# Mutating a minibinder against a DUF6908 domain-containing protein

The target is a DUF6908 domain-containing protein from Gammaproteobacteria.

Target sequence: MKTVFEKNYDLMVKLGIILEDNTVPSYRKSISSGVMDLVVERNELTDGFNDQKCIGFSIAHYFVQCGDLCSDPIMEILYYPDTNMVEAYSFEMSLPPMYEVVYPLPGKVNVKAKKSQNSFLHSWLNNLVAQGHGVKWEDRSAAA

Starting binder, 63 residues: SPTNIVSLDSVKIAFKYIFLVRDNAGDPKIVEKLISIVKKRFPDPKYKGLINYFMDIVNDILN

Folding the sequences together gives this model.
Amino acid sequence: MKTVFEKNYDLMVKLGIILEDNTVPSYRKSISSGVMDLVVERNELTDGFNDQKCIGFSIAHYFVQCGDLCSDPIMEILYYPDTNMVEAYSFEMSLPPMYEVVYPLPGKVNVKAKKSQNSFLHSWLNNLVAQGHGVKWEDRSAAA
Amino acid sequence: SPTNIVSLDSVKIAFKYIFLVRDNAGDPKIVEKLISIVKKRFPDPKYKGLINYFMDIVNDILN
Repeated sequence: MKTVFEKNYDLMVKLGIILEDNTVPSYRKSISSGVMDLVVERNELTDGFNDQKCIGFSIAHYFVQCGDLCSDPIMEILYYPDTNMVEAYSFEMSLPPMYEVVYPLPGKVNVKAKKSQNSFLHSWLNNLVAQGHGVKWEDRSAAA
Repeated sequence: SPTNIVSLDSVKIAFKYIFLVRDNAGDPKIVEKLISIVKKRFPDPKYKGLINYFMDIVNDILN
């Protein structure tokens, strides 16, 4: 049996978000016809739940509204290489404006957010697979 | 009062039992005992959010 954290890890490997060498690229964009691009971007988070080493990264769909770059959504993710697990850290979208973190204060956990965000991530990753993401990637020669 | 914001330490304890449920998911008697242990460990109504979270994860594993 697998937890949602293990299932989401498996889906991220399937999609090429987490590579088979247990790394996350600094930047990747998956392209699939007729759907929004998926942007993957590593950050500098290195400590996570229970003081385990982690790799932090974002996954996002972006759009432009009135000259502003907007998200629909962006999630920050923590990847735990030692246990092949991922968890949601935060969820944000621009329209309507929403922002929620799983760990809102030192030593505190929002368990409703932890349940709902990891469930949403599971659904979103399955949708990305069904949409054909993880096959065609934009070249990394694009400027940051 | 019971809230969805709980201590990280209580979540760490709950996760020890979540992983025990995962590893024993094929034995309903062990799973039932593990659930009982967690409910007895966190009996105060302030832990309602934690217990709901624990049961949600356990149910997801067993499905």

All structures and effects on binding described here are computed predictions, not measurements.

## Isoleucine 5 to serine, aspartate 60 to tyrosine

The first candidate mutates the binder's isoleucine 5 to serine and aspartate 60 to tyrosine, and the predicted verdict is much worse binding. Ile5, in the binder's strand, packs against target Lys108 and Asn110, while Asp60, in its third helix, forms a salt bridge with target Lys115. The pair removes both nonpolar bulk and a complementary charge, so neither can be singled out. No reliable pose emerges, and the starting design remains the incumbent, the design on which each candidate is built until one improves on it.

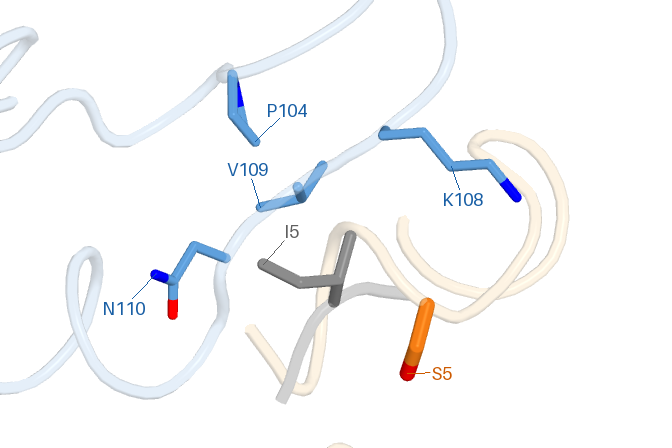
Isoleucine 5 to serine, overlaid on the earlier pose, with the old side chain gray, the new one orange and target Pro104, Lys108, Val109 and Asn110 blue. Throughout, dashed lines are the polar contacts of just the one model drawn; the text follows the consensus of the predictions, so the two can differ.

## Lysine 16 to alanine

As for lysine 16 to alanine, the binder is predicted to bind far worse. Neither residue at this first-helix position touches the target consistently, so the contacts leave the loss unexplained.

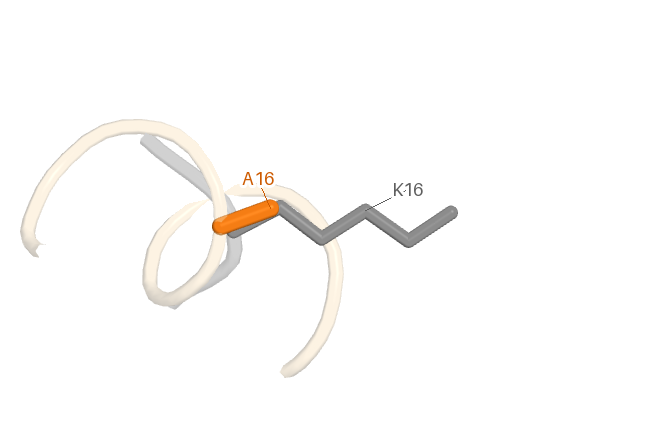
Lysine 16 to alanine, with no target residue near enough to draw.

## Serine 1 to glycine

Changing serine 1 to glycine seems to hurt modelled binding badly. The binder's terminal residue makes no lasting target contact in either form. Glycine loosens a backbone, but nothing at the interface accounts for so large an effect.

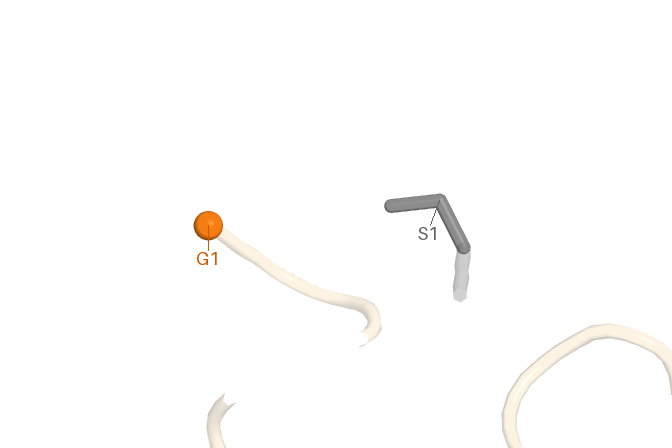
Serine 1 to glycine, with the old binder overlaid on the new pose and no target residue in range.

## Valine 6 to tryptophan

With valine 6 to tryptophan, predicted affinity falls sharply. The binder's Val6 forms a backbone hydrogen bond with target Val109, pairing the strands of the two proteins. The candidate has no dependable pose, perhaps because an indole ring is too large to fit beside that pairing.

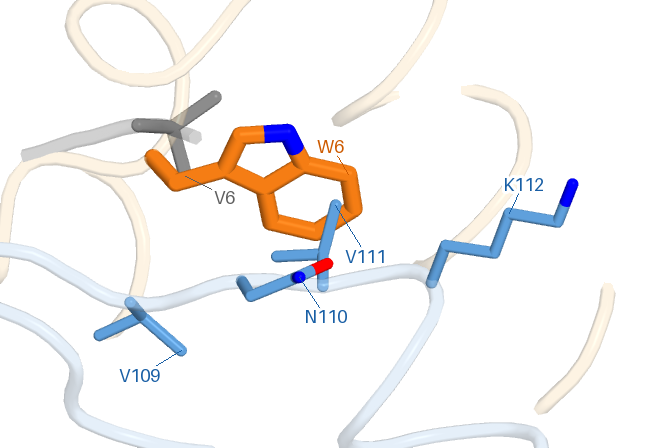
Valine 6 to tryptophan, overlaid on the earlier pose beside target Val109, Asn110, Val111 and Lys112.

## Alanine 25 to phenylalanine

The computed verdict on alanine 25 to phenylalanine is much weaker binding. Ala25 lies in a binder loop and rests against target Met1. With phenylalanine the binder cannot be placed with confidence, suggesting that this spot has little room for a large side chain.

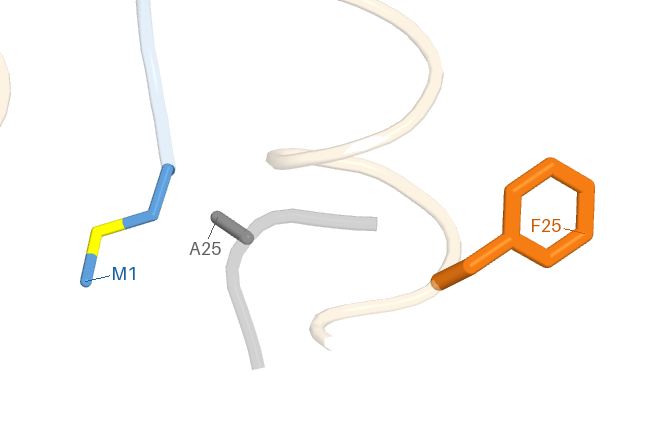
Alanine 25 to phenylalanine, overlaid on the earlier pose beside target Met1.

## Valine 6 to isoleucine, isoleucine 61 to leucine

With valine 6 to isoleucine and isoleucine 61 to leucine, the binder is expected to bind about as well as before. Ile6 keeps the backbone bond to target Val109 and adds packing against Val111. Leu61, in the third helix, retains the contacts with target Met1 and Thr3 and also reaches Lys2. Elsewhere, binder Arg22 gains packing against target Met1 and Glu6. These conservative exchanges are tolerated together, but the extra contacts bring no evident advantage and the incumbent stays.

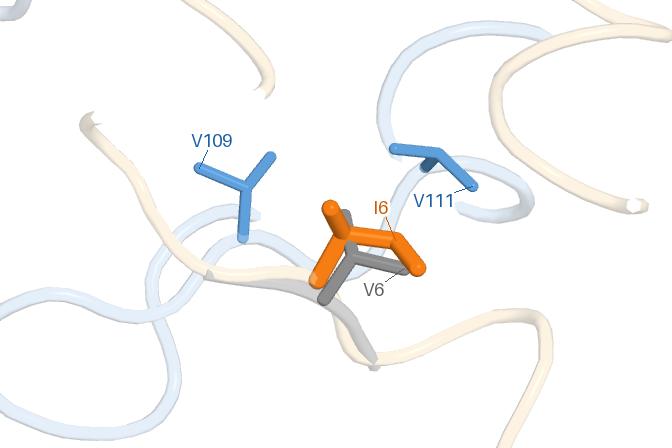
Valine 6 to isoleucine, beside target Val109 and Val111.

## Isoleucine 5 to phenylalanine, tyrosine 53 to aspartate

Combining isoleucine 5 to phenylalanine with tyrosine 53 to aspartate appears to damage predicted binding severely. In the incumbent's third helix, Tyr53 lies against target Val111, Lys114 and Lys115. Aspartate could complement the lysines' charge but cannot replace the ring's broad surface, and phenylalanine may fit poorly against target Lys108 and Asn110. No trustworthy pose results, and either mutation could be responsible.

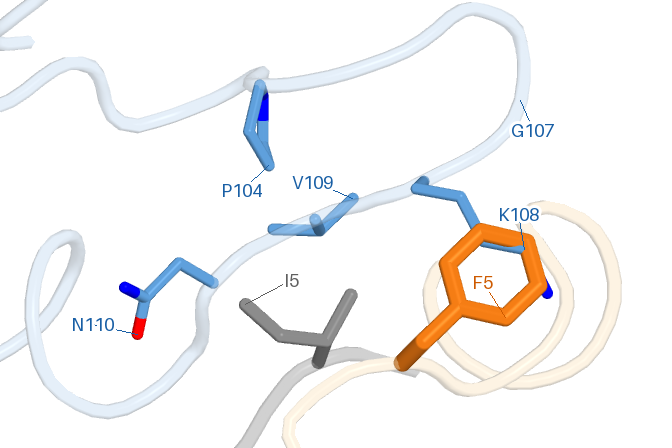
Isoleucine 5 to phenylalanine, overlaid on the earlier pose near target Pro104, Lys108 and Asn110.

## Lysine 12 to alanine, isoleucine 57 to valine

For lysine 12 to alanine with isoleucine 57 to valine, predicted affinity rises greatly. Lys12, in the binder's first helix, packs against target Phe49 and Asn50, which Ala12 only grazes. In the third helix, Ile57 brushes target Lys115, whereas Val57 has no consistent contact. The gain therefore comes with less contact. Removing a long, charged side chain from beside Phe49 may relieve crowding, although this candidate cannot separate the mutations. Both are carried forward in the new incumbent.

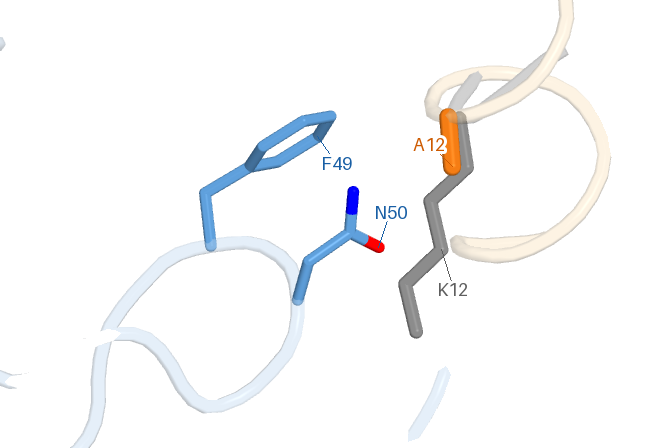
Lysine 12 to alanine, beside target Phe49 and Asn50.

## Asparagine 4 to glutamine

The verdict on asparagine 4 to glutamine is a large predicted loss of binding. In the loop preceding the binder's strand, both residues form a backbone hydrogen bond with target Val111 and pack against Lys112. Glutamine is longer by a methylene group, but the unchanged contacts do not show why that matters.

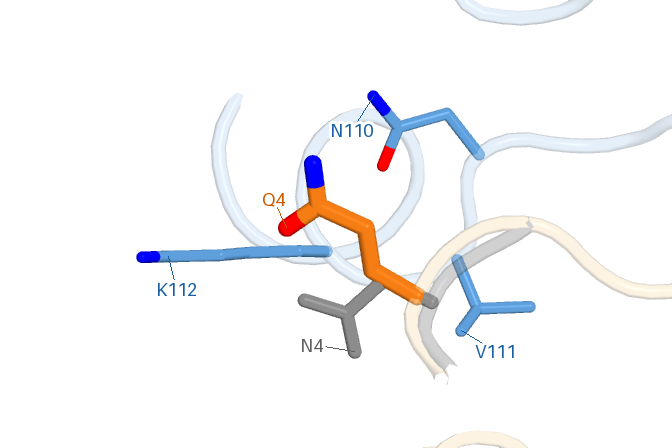
Asparagine 4 to glutamine, beside target Asn110, Val111 and Lys112.

## Valine 11 to isoleucine

As for valine 11 to isoleucine, modelled binding is about the same. Val11, in the first helix, packs against target Phe49 and Val109. Ile11 keeps Val109 and exchanges Phe49 for Lys114, while binder Val6 gains contact with target Val111. Either branched, nonpolar residue appears to suit the site, and the incumbent keeps valine.

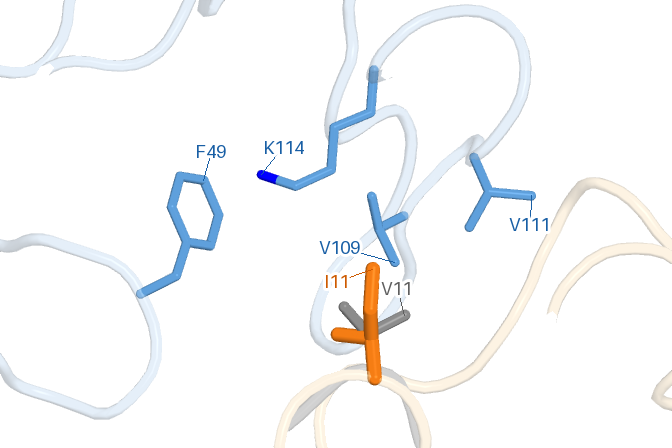
Valine 11 to isoleucine, among target Phe49, Val109, Val111 and Lys114.

## Phenylalanine 15 to glutamate

Changing phenylalanine 15 to glutamate seems to help predicted binding. Phe15, in the first helix, packs against target Phe5, Phe49 and Lys114, and Glu15 replaces these contacts with a salt bridge to Lys114. Binder Val57 also comes to rest against target Lys115, while binder Val11 loses target Phe49. Pairing with the lysine's charge is plausibly worth more here than aromatic packing. This candidate becomes the incumbent, retaining Ala12 and Val57.

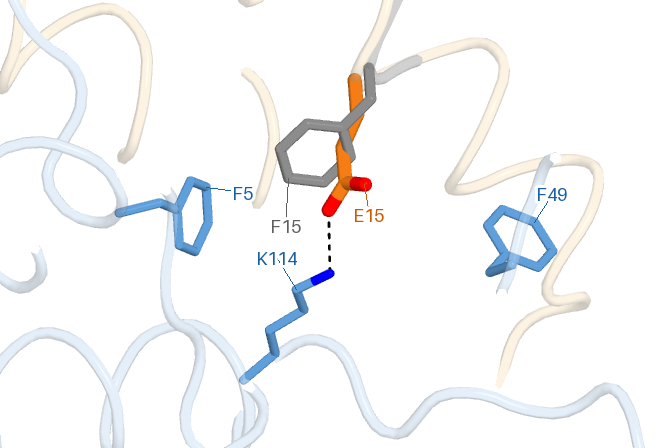
Phenylalanine 15 to glutamate, among target Phe5, Phe49 and Lys114.

## Alanine 25 to lysine

With alanine 25 to lysine, computed affinity drops. The binder's loop still packs against target Met1, but the added length and charge find no new partner. Since phenylalanine also fares poorly here, a small residue seems preferable.

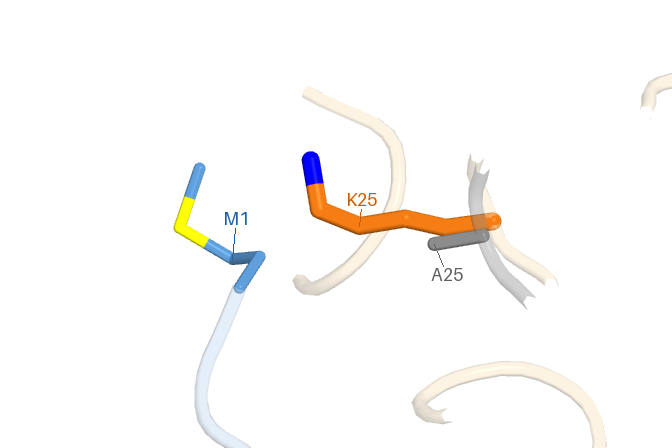
Alanine 25 to lysine, beside target Met1.

## Isoleucine 5 to glutamate, valine 6 to alanine

The predicted verdict on isoleucine 5 to glutamate with valine 6 to alanine is weaker binding. Glu5 gives up the packing against target Lys108 and Asn110 and only skims Pro104, Leu105, Lys108 and Val109, forming no salt bridge. Ala6 preserves the backbone bond to target Val109, but binder Val57 loses target Lys115. Both mutations remove β-branched residues, which favor strands, so either may weaken this segment.

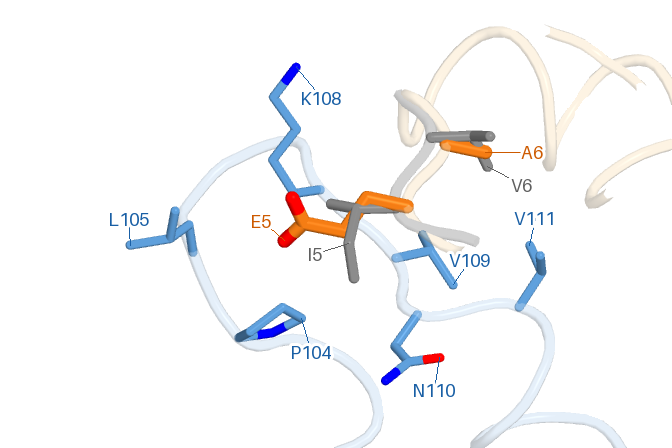
Isoleucine 5 to glutamate and valine 6 to alanine, near target Pro104, Leu105 and Lys108 through Val111.

## Glutamate 15 to proline, phenylalanine 19 to tyrosine

As for glutamate 15 to proline with phenylalanine 19 to tyrosine, the binder is expected to bind much worse. Proline removes the salt bridge to target Lys114 and tends to disrupt helices. Tyrosine adds a hydroxyl a turn further along, where Phe19 packs against target Thr3 and Met85. Proline is the likelier cause on chemical grounds, but it is not tested alone and there is no reliable pose to inspect.

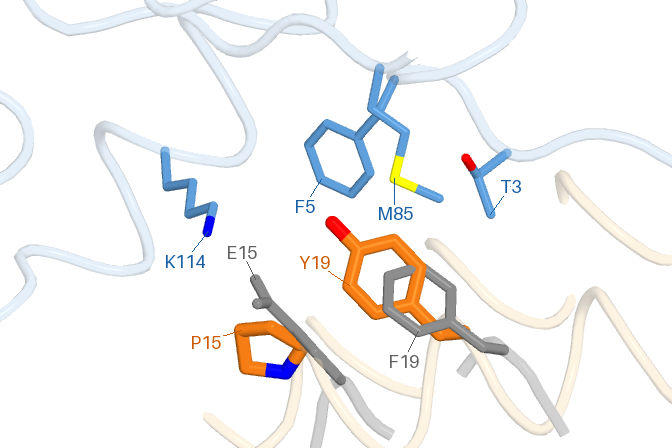
Phenylalanine 19 to tyrosine and glutamate 15 to proline, overlaid on the earlier pose near target Thr3, Phe5, Met85 and Lys114.

## Valine 6 to proline

Changing valine 6 to proline seems very harmful to modelled binding, and the binder has no convincing placement. Proline lacks an amide hydrogen and restricts the backbone, which probably disturbs the strand pairing with target Val109 that valine, isoleucine and alanine all maintain.

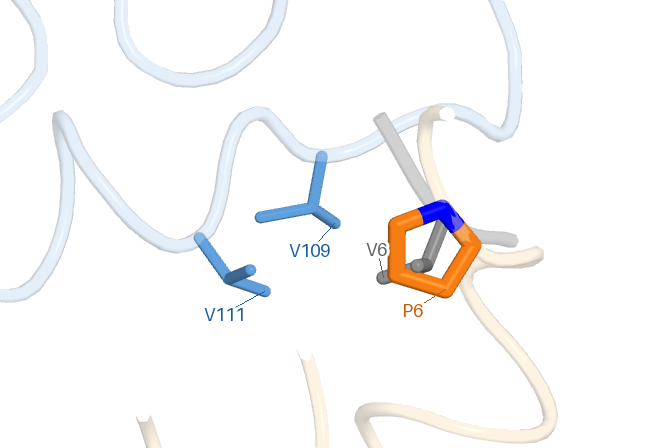
Valine 6 to proline, overlaid on the earlier pose beside target Val109 and Val111.

## Asparagine 4 to tyrosine, glutamate 15 to tryptophan

For asparagine 4 to tyrosine with glutamate 15 to tryptophan, predicted affinity declines steeply. Tyrosine puts a ring beside target Val111 and Lys112, at a position where even glutamine is costly. Tryptophan forfeits the salt bridge with target Lys114 and is bulkier than the original phenylalanine. The pose is uncertain, and both mutations may contribute.

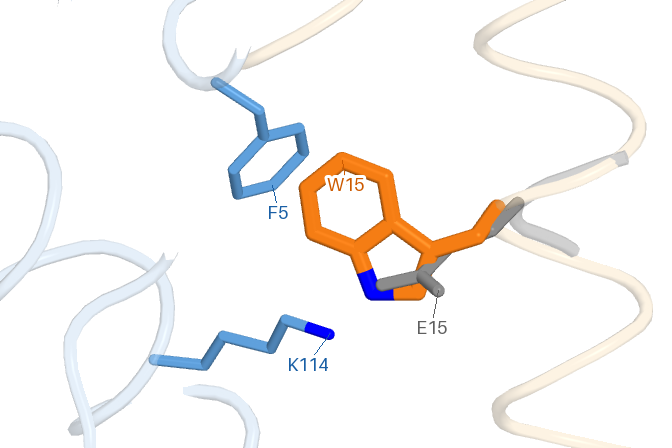
Glutamate 15 to tryptophan, overlaid on the earlier pose beside target Phe5 and Lys114.

## Valine 11 to arginine, aspartate 56 to glutamate

The computed verdict on valine 11 to arginine with aspartate 56 to glutamate is far poorer binding. Arginine brings a long, positive side chain to a nonpolar contact with target Val109, near Lys114. Glutamate keeps the charge of Asp56, which packs against target Lys115 from the third helix, but extends its reach. Arginine looks the more disruptive, though the paired mutations and the lack of a settled pose leave this unconfirmed.

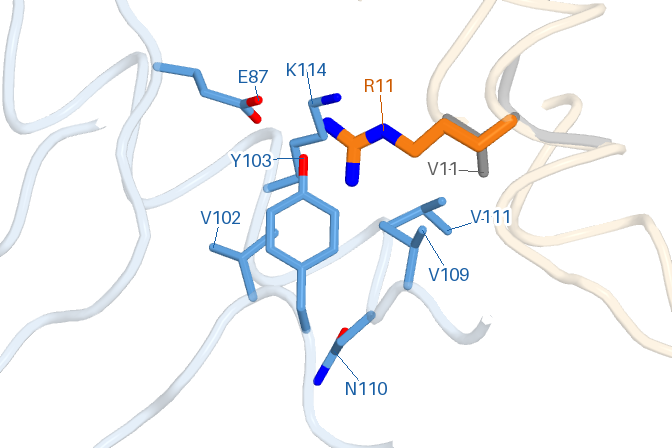
Valine 11 to arginine, overlaid on the earlier pose near target Glu87, Tyr103, Val109, Val111 and Lys114.

## Valine 57 to isoleucine

With valine 57 to isoleucine, the binder is predicted to bind about as well as the incumbent, which stays. Both residues pack against target Lys115. This reversal suggests that lysine 12 to alanine supplied most of the earlier large gain, although position 15 has changed in the meantime.

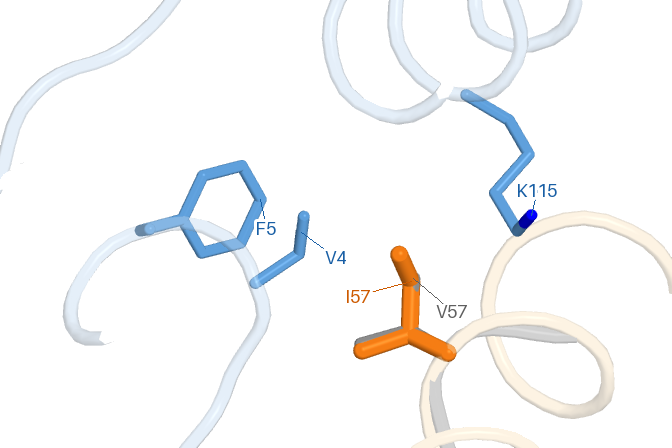
Valine 57 to isoleucine, near target Val4, Phe5 and Lys115.

## Leucine 8 to glutamine

Changing leucine 8 to glutamine seems to do little to predicted binding. Leu8, in the first helix, packs against target Tyr103, Gly107 and Val109, whereas Gln8 packs against Phe49 and Gly107. Both form a backbone hydrogen bond with Gly107, which may explain the tolerance of a polar side chain. The incumbent keeps leucine.

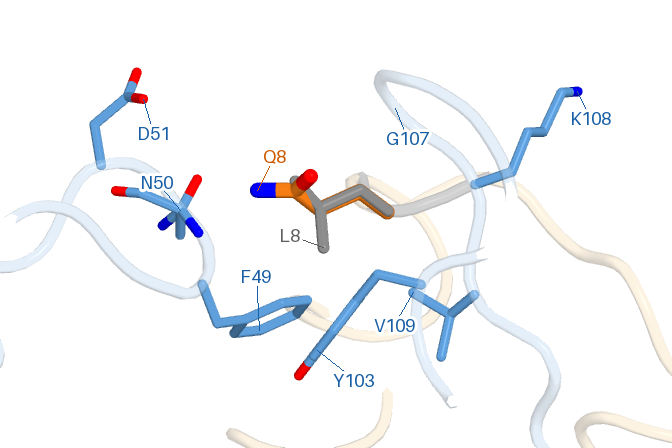
Leucine 8 to glutamine, near target Phe49, Tyr103, Gly107 and Val109.

## The resulting design

The best design carries lysine 12 to alanine, phenylalanine 15 to glutamate and isoleucine 57 to valine. Its interface is modelled with confidence, and it is predicted to bind far better than the starting design.

Final binder: SPTNIVSLDSVAIAEKYIFLVRDNAGDPKIVEKLISIVKKRFPDPKYKGLINYFMDVVNDILN

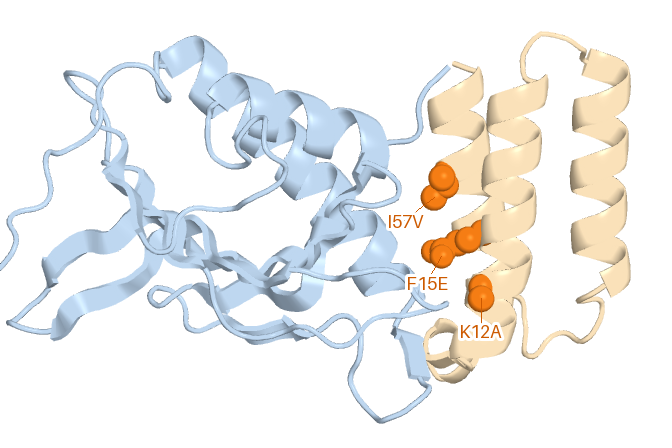
The final complex, with the target pale blue, the binder pale orange and the side chains that differ from the start as orange spheres.

## What the target wants from a binder

The predictions favor a binder whose residues 4, 6 and 8 make backbone hydrogen bonds with target Val111, Val109 and Gly107, respectively. Asparagine is preferred at position 4, isoleucine at 5, and valine or isoleucine at 6 and 11, while position 8 accepts leucine or glutamine. A small residue appears to suit position 12, beside target Phe49, and position 25, beside target Met1.

Acidic side chains face the target's lysines, with binder Glu15 pairing with Lys114 and binder Asp60 with Lys115. The binder's Tyr53, Asp56 and valine or isoleucine at 57 pack around the same helix. Its Phe19 covers target Thr3 and Met85, its Arg22 pairs with target Glu6, and its Ile61 touches target Thr3. Apart from positions 15 and 57, these are never varied alone, so their individual importance is less certain.

The predictions disfavor proline or tryptophan at binder position 6, longer residues at 4 and bulk at 25, and, more tentatively, arginine at 11 and proline or tryptophan at 15. They also favor keeping Ser1 and Lys16, although neither has a steady contact with the target.